Researcher: The target is a histidine kinase from Sphingomonadales, possibly just one domain of it: MIPSRPILVYEQDRSVLASLKFALTLEGYCVLDGTSAQADPRRAACLIIEQRYGSGDGLGHLKQLRASGCSAPAVLLATNPTRAIRDRADAAGITLVEKPLLTDDLTRALRSVVRQQEAA

The starting binder is a nanobody, numbered sequentially along its chain: QVKLQESGGGLVQPGGSLRLSCASSVPLDSNIIMGWYRQAPGKQRELVAGINSDRTTKYADSVKGRFTISRDDAKNTVFLQMNSLTTEDTAVYYCNAFELGPDYILQYWGQGTQVTVSS

Modeller: All structures and binding effects here are computational predictions, with no experimental measurements behind them.

Researcher: The first trial is Gly50→Ile in the binder's CDR2, where the glycine grazes the target's Phe22 and Leu26. What happens?

Modeller: The modelled interaction gets much weaker, and no reliable binding pose emerges. Glycine has no side chain, so it probably leaves room for the target's helix that a branched isoleucine takes away.

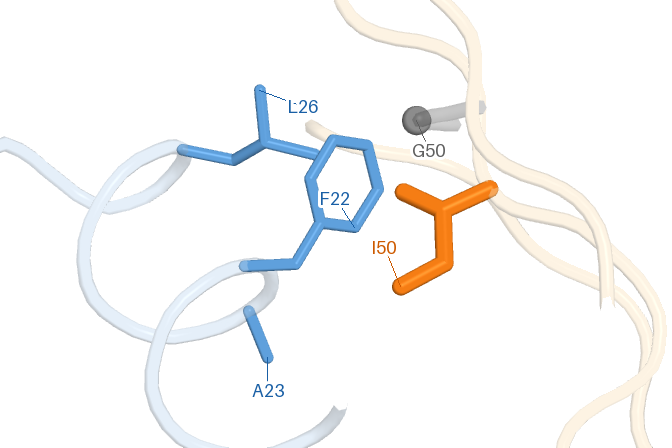
Gly50→Ile beside the target's Phe22, Ala23 and Leu26, with the old side chain gray, the new one orange and target residues blue. The close-ups each come from a single predicted structure, whose polar contacts are dashed; a bond that most other predictions lack is treated as absent in the text.

Researcher: What about Thr56→Leu in CDR2? The threonine rests against the target's Phe22.

Modeller: The modelled interaction stays about the same. Leucine keeps Phe22 and reaches the target's Ser19, while the binder's Ile105 loses the target's Thr25. The gain and loss may cancel. The starting design remains the baseline.

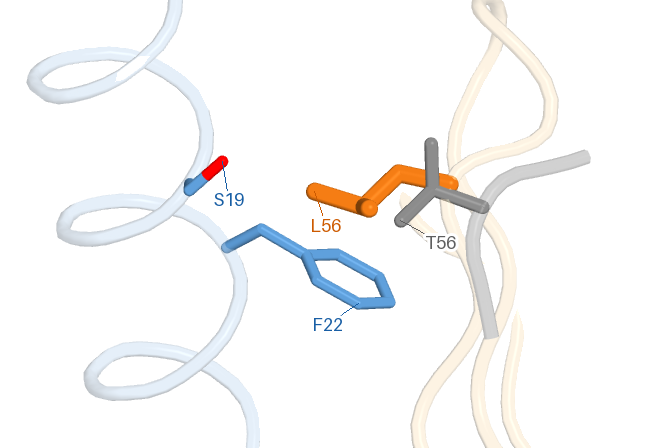
Thr56→Leu with the target's Ser19 and Phe22.

Researcher: Take Gly50→Thr with Asn52→Thr, both in CDR2. The glycine brushes the target's Phe22 and Leu26, and the asparagine lies against Phe22.

Modeller: That makes the modelled interaction far weaker, with no dependable pose. Crowding at position 50 would fit the isoleucine result, though the swap at 52 could contribute.

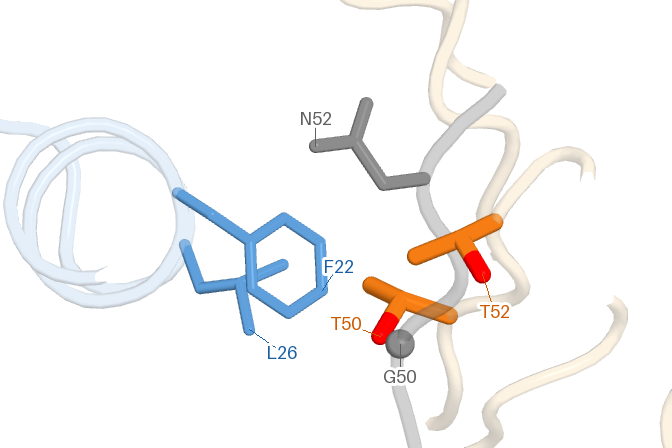
Gly50→Thr and Asn52→Thr near the target's Phe22 and Leu26.

Researcher: How about Ile33→Tyr in CDR1, with Leu100→Phe and Leu106→Val in CDR3? On the target, Ile33 contacts Phe22, Thr25 and Leu26, Leu100 skims Thr25, and Leu106 meets Met1.

Modeller: The modelled interaction weakens sharply, and the binder cannot be placed with confidence. Tyrosine may be too large for the spot isoleucine fills against the helix, but the three swaps cannot be separated.

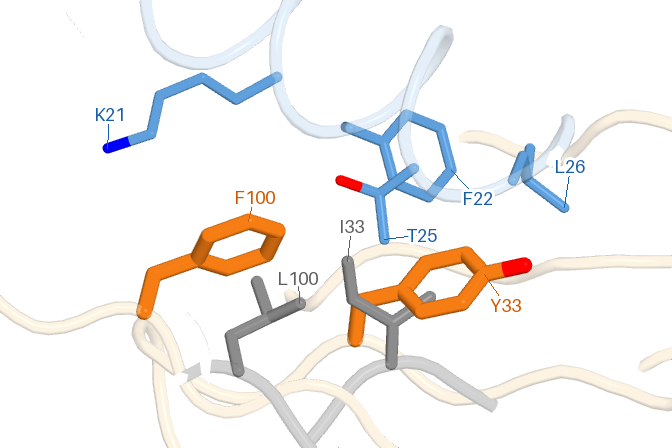
Ile33→Tyr and Leu100→Phe with the target's Lys21, Phe22, Thr25 and Leu26.

Researcher: Consider Gly50→Lys, plus Tyr104→Leu and Ile105→Trp in CDR3. Gly50 sits lightly on the target's Phe22 and Leu26, Tyr104 has no lasting contact, and Ile105 touches the target's Thr25 and Cys30.

Modeller: The result is a much weaker modelled interaction and no trustworthy pose. Lysine brings bulk and charge next to hydrophobic target residues, and tryptophan needs far more room than isoleucine. Either could be responsible.

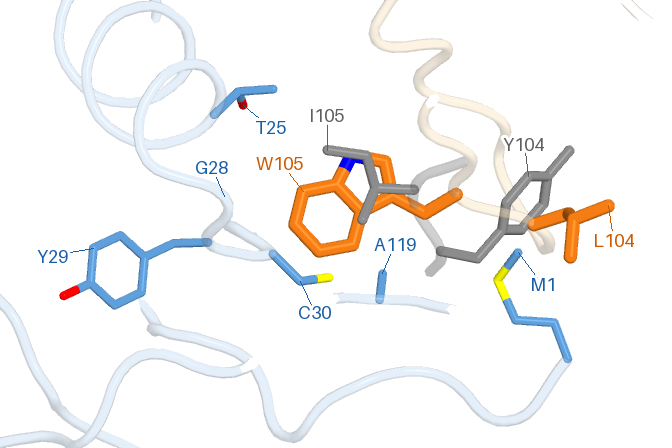
Ile105→Trp and Tyr104→Leu overlaid on the earlier design's pose, with target residues including Met1, Thr25 and Cys30.

Researcher: What do Asn52→Gln, Thr56→Leu and Lys58→Leu do together? All three old CDR2 residues contact the target's Phe22, and Lys58 also reaches its Ala23 and Leu26.

Modeller: The modelled interaction gets stronger, and this becomes the baseline. All three keep Phe22. Leu56 adds the target's Ser19, and Leu58 holds Ala23 but not Leu26. The binder's Ile105 loses the target's Thr25.

A less polar surface plausibly suits this hydrophobic helix face. Leu56 alone makes little difference, so the gain probably involves Gln52, Leu58 or the combination.

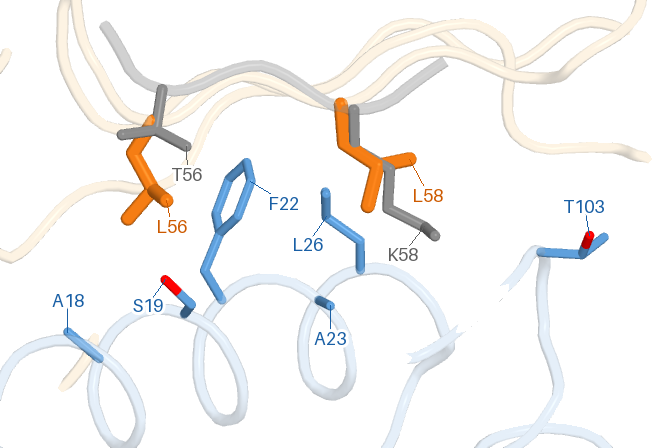
Lys58→Leu and Thr56→Leu with target residues including Ser19, Phe22, Ala23 and Leu26.

Researcher: Staying in CDR2, what of Gly50→Asn, Ile51→Ala and Thr57→Ser? Each old residue just grazes the target's Phe22, and Gly50 also its Leu26.

Modeller: The modelled interaction becomes far weaker, without a convincing pose. Every side chain placed at 50 so far goes with this result, suggesting a lack of space. Trimming 51 and 57 might also loosen the loop.

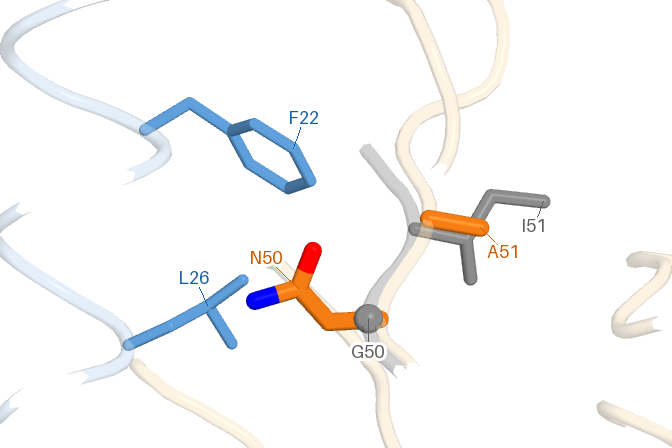
Gly50→Asn and Ile51→Ala overlaid on the earlier design's pose, near the target's Phe22 and Leu26.

Researcher: And Gln52→Arg alone? The binder's glutamine lies against the target's Phe22.

Modeller: It leaves the modelled interaction much weaker. Arginine keeps Phe22 and hydrogen-bonds to the backbone of the target's Ala18, and the binder's Ile105 regains the target's Thr25. However, the binder's Leu56 loses the target's Ser19, and its framework Asp61 comes near the target's Asp104, pairing two negative charges. The long, charged arginine may shift the binder at a cost that one hydrogen bond cannot repay.

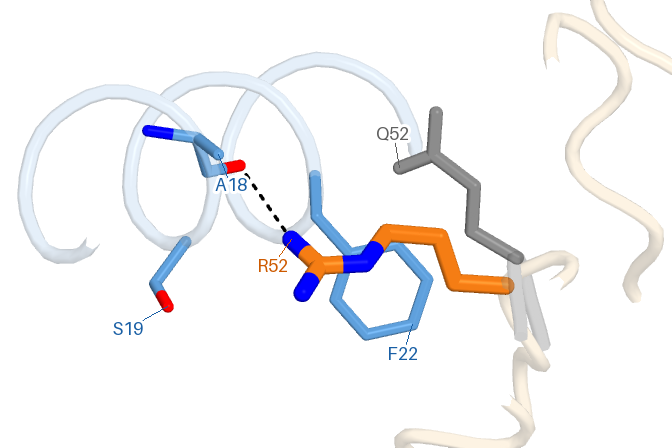
Gln52→Arg with the target's Ala18, Ser19 and Phe22.

Researcher: Take Leu58→Val in CDR2, with Leu100→Arg and Tyr104→Phe in CDR3. On the target, Leu58 covers Phe22 and Ala23, Leu100 skims Thr25, and in this baseline Tyr104 touches Met1.

Modeller: There is a large weakening of the modelled interaction. The shorter valine loses Ala23, Phe104 keeps Met1, and Arg100 contacts Thr25 but sits near the target's Lys21. The binder's Phe98 gains the target's Gly28, and its Pro102 replaces Asp103 against the target's Gln38. Lost packing at 58 and positive-charge repulsion at 100 are both plausible causes.

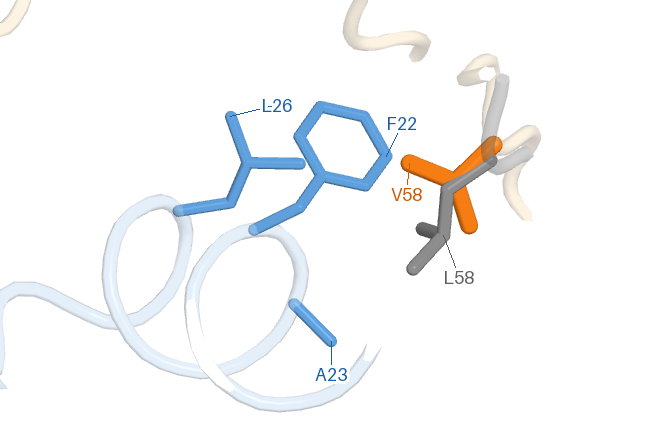
Leu58→Val with the target's Phe22, Ala23 and Leu26.

Researcher: What does Leu56→Asn do? The binder's leucine spans the target's Ser19 and Phe22.

Modeller: The modelled interaction gets weaker. Asparagine retains only Phe22, and its polar amide probably covers that stretch of helix less well. We stay with leucine.

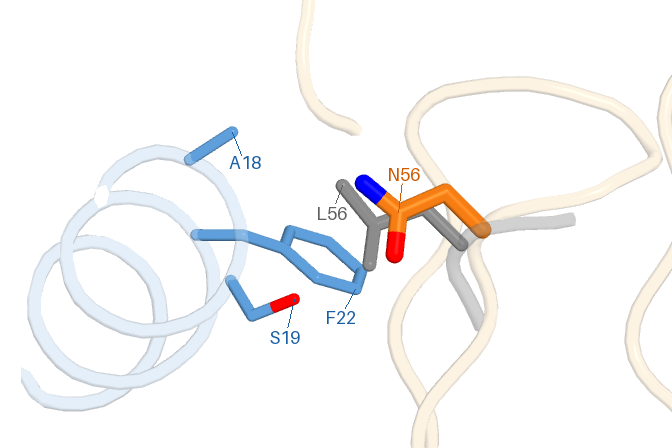
Leu56→Asn with the target's Ala18, Ser19 and Phe22.

Researcher: How about Ser53→Gly in CDR2 and Leu106→Tyr in CDR3? Ser53 has no persistent target contact, and Leu106 now only brushes the target's Met1.

Modeller: Together they make the modelled interaction stronger, and both join the baseline. Neither new residue touches the target consistently, so contacts don't explain it. Glycine might ease the CDR2 turn, or tyrosine might settle CDR3.

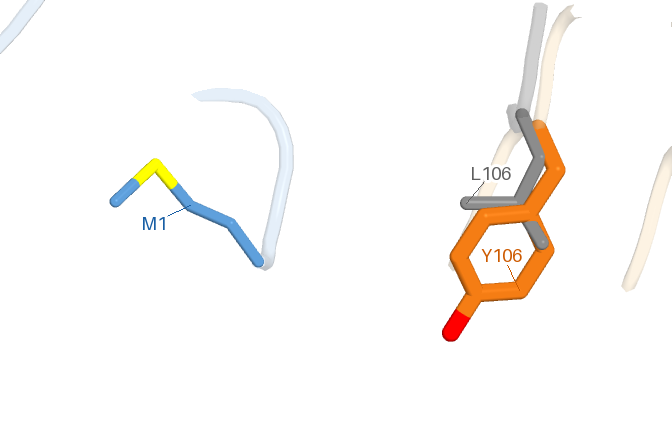
Leu106→Tyr with the target's Met1.

Researcher: And Pro102→Leu in CDR3, where the proline lightly touches the target's Leu32 and Gln38?

Modeller: The modelled interaction is essentially unchanged. Leucine sits more firmly on Gln38, perhaps offset by giving up proline's rigidity. The baseline keeps proline.

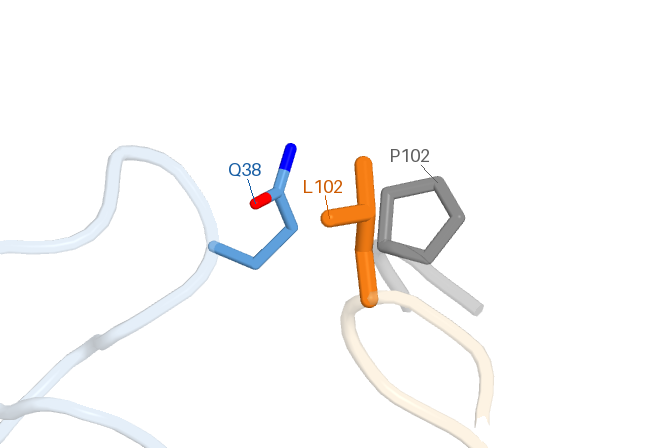
Pro102→Leu with the target's Gln38.

Researcher: What about Leu56→Ile? In the current baseline, this leucine contacts the target's Ala18, Ser19 and Phe22.

Modeller: The modelled interaction gets far weaker. Isoleucine keeps only Phe22. The binder's Tyr104 picks up the target's Met1 and its Ile105 forms a backbone hydrogen bond with the target's Ile2, but these don't compensate.

Isoleucine is also hydrophobic but branches nearer the backbone, so shape probably matters. Still, similarly branched threonine matches leucine in the starting design, so the preference may depend on the neighbouring residues.

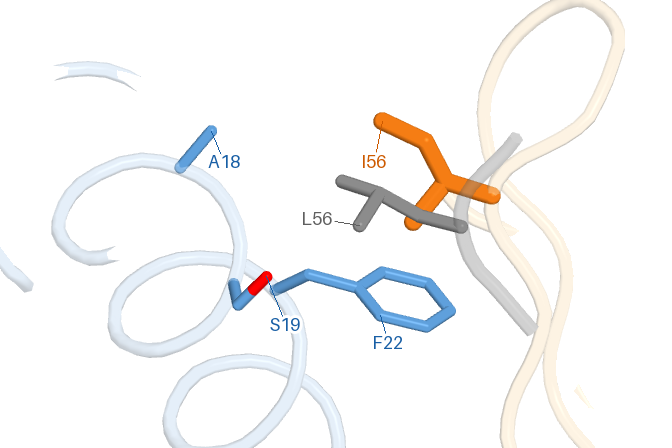
Leu56→Ile with the target's Ala18, Ser19 and Phe22.

Researcher: Consider Ile51→Trp, Leu56→Gln and Leu100→Phe. On the target, Ile51 grazes Phe22, Leu56 covers Ala18, Ser19 and Phe22, and Leu100 grazes Thr25.

Modeller: A much weaker modelled interaction results. Trp51 still hardly touches Phe22, Gln56 keeps only Phe22, and Phe100 settles on Thr25. The binder's Leu58 loses the target's Ala23, and its Asp103 loses the target's Gln38. The reduced coverage at 56 echoes asparagine and isoleucine, though the two added rings may also disturb the fit.

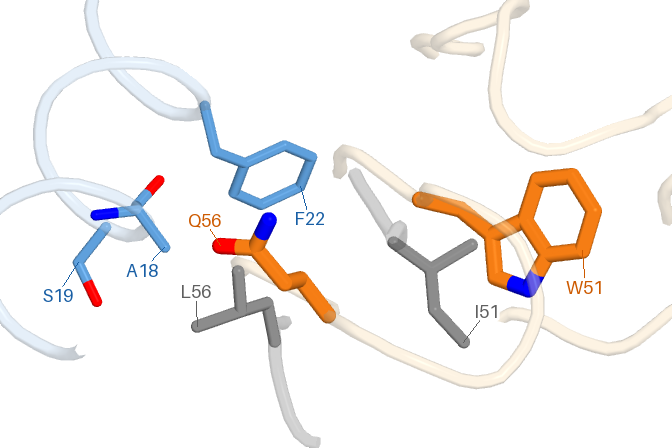
Leu56→Gln and Ile51→Trp with the target's Ala18, Ser19 and Phe22.

Researcher: What of Ile33→Ser, Thr57→Glu and Leu58→Phe? Ile33 rests on the target's Phe22, Thr25 and Leu26, Thr57 skims its Phe22, and Leu58 meets its Phe22 and Ala23.

Modeller: The modelled interaction weakens greatly, leaving no reliable pose. Serine strips hydrophobic surface from a central position, glutamate adds charge, and phenylalanine may crowd the helix. Any of them could contribute.

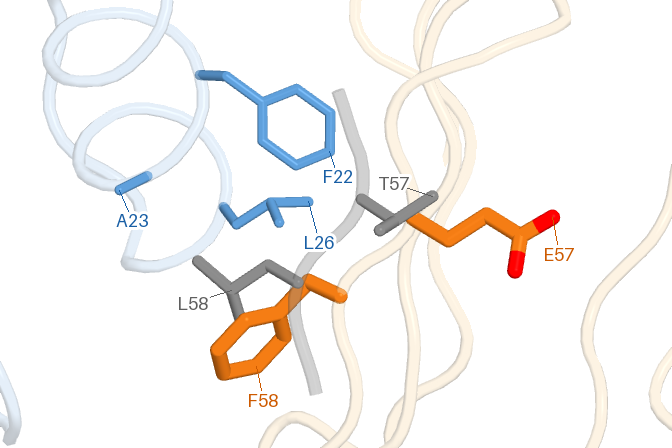
Leu58→Phe and Thr57→Glu with the target's Phe22, Ala23 and Leu26.

Researcher: And Gly35→Tyr in CDR1 with Ile105→Leu in CDR3? Gly35 brushes the target's Leu26, and Ile105 lies against its Cys30.

Modeller: The modelled interaction is far weaker, and no pose is credible. A large ring at 35 may occupy space Leu26 needs, although the changed shape at 105 cannot be ruled out.

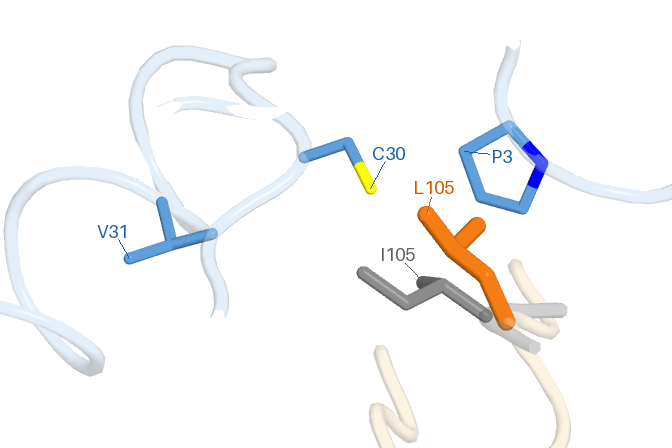
Ile105→Leu overlaid on the earlier design's pose, with the target's Pro3, Cys30 and Val31.

Researcher: What does Leu100→Ser do in CDR3? The leucine makes only glancing contact with the target's Thr25.

Modeller: The modelled interaction gets stronger, and serine enters the baseline. It has no stable target contact itself, but its neighbours change. The binder's Pro102 now sits on the target's Leu32 and Gln38, while its Asp103 trades Gln38 for a backbone hydrogen bond with the target's Ser4. A small polar residue probably lets the loop lie better, which also fits the losses in trials containing phenylalanine or arginine here.

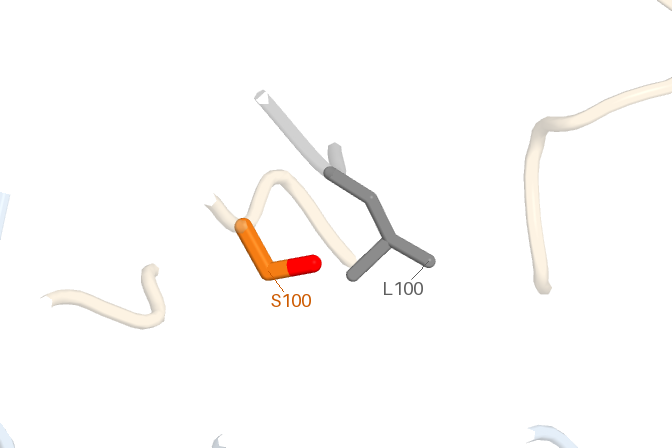
Leu100→Ser, with the old binder laid onto the new pose and no target residue near enough to draw.

Researcher: How about Asp54→Glu in CDR2, where the aspartate has no regular target contact?

Modeller: The modelled interaction holds about steady. Glutamate keeps the charge and also makes no lasting contact, so the extra length likely goes unused. Aspartate stays.

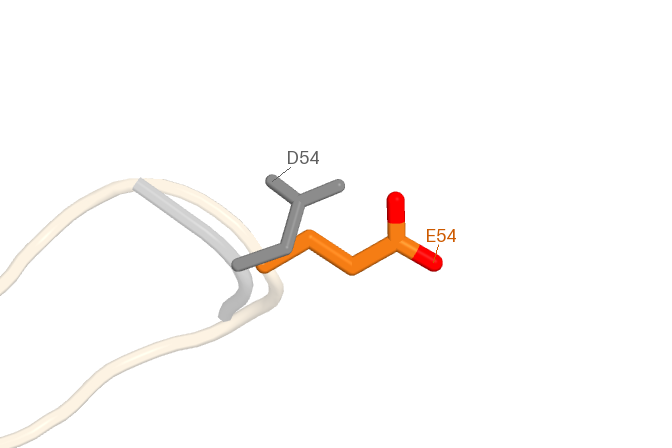
Asp54→Glu, with no target residue near enough to draw.

Researcher: Which design comes out best overall?

Modeller: The one carrying Asn52→Gln, Ser53→Gly, Thr56→Leu, Lys58→Leu, Leu100→Ser and Leu106→Tyr. Its modelled interaction is much stronger than the starting design's, though the predicted interface is only moderately confident.

Its sequence is: QVKLQESGGGLVQPGGSLRLSCASSVPLDSNIIMGWYRQAPGKQRELVAGIQGDRLTLYADSVKGRFTISRDDAKNTVFLQMNSLTTEDTAVYYCNAFESGPDYIYQYWGQGTQVTVSS

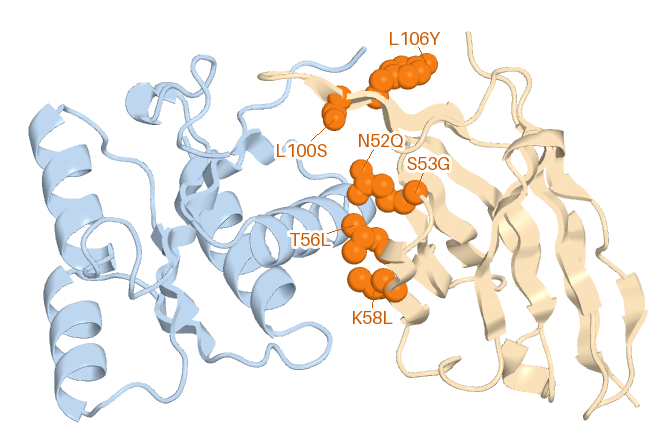
The final complex, with the target pale blue, the binder pale orange and side chains that differ from the start as orange spheres.

Researcher: So what does this target want from a binder?

Modeller: The predictions favor a close, largely hydrophobic fit around the target's helix at Phe22, Ala23, Thr25 and Leu26. The binder's Ile33, Leu47, Leu56, Leu58 and Phe98 supply it, with neutral Gln52 against Phe22 and framework Tyr37 hydrogen-bonding to the Leu26 backbone. Another framework residue, Asp61, hydrogen-bonds to the target's Thr103.

In CDR3 they favor a small serine at 100, which seems to help the loop reach the target's N-terminus. The binder's Asp103 and Ile105 make backbone hydrogen bonds with the target's Ser4 and Ile2, and its Tyr104 and Tyr106 rest on the target's Met1. Its Ile105 also contacts the target's Gly28 and Cys30, and its Pro102 the target's Leu32 and Gln38.

Single swaps argue against isoleucine in place of the binder's Gly50, arginine at 52, and asparagine or isoleucine at 56. Combined swaps suggest, less firmly, avoiding any side chain at 50, bulk at 35 and 100, resizing 33 or 58, and positive charge near the target's Lys21.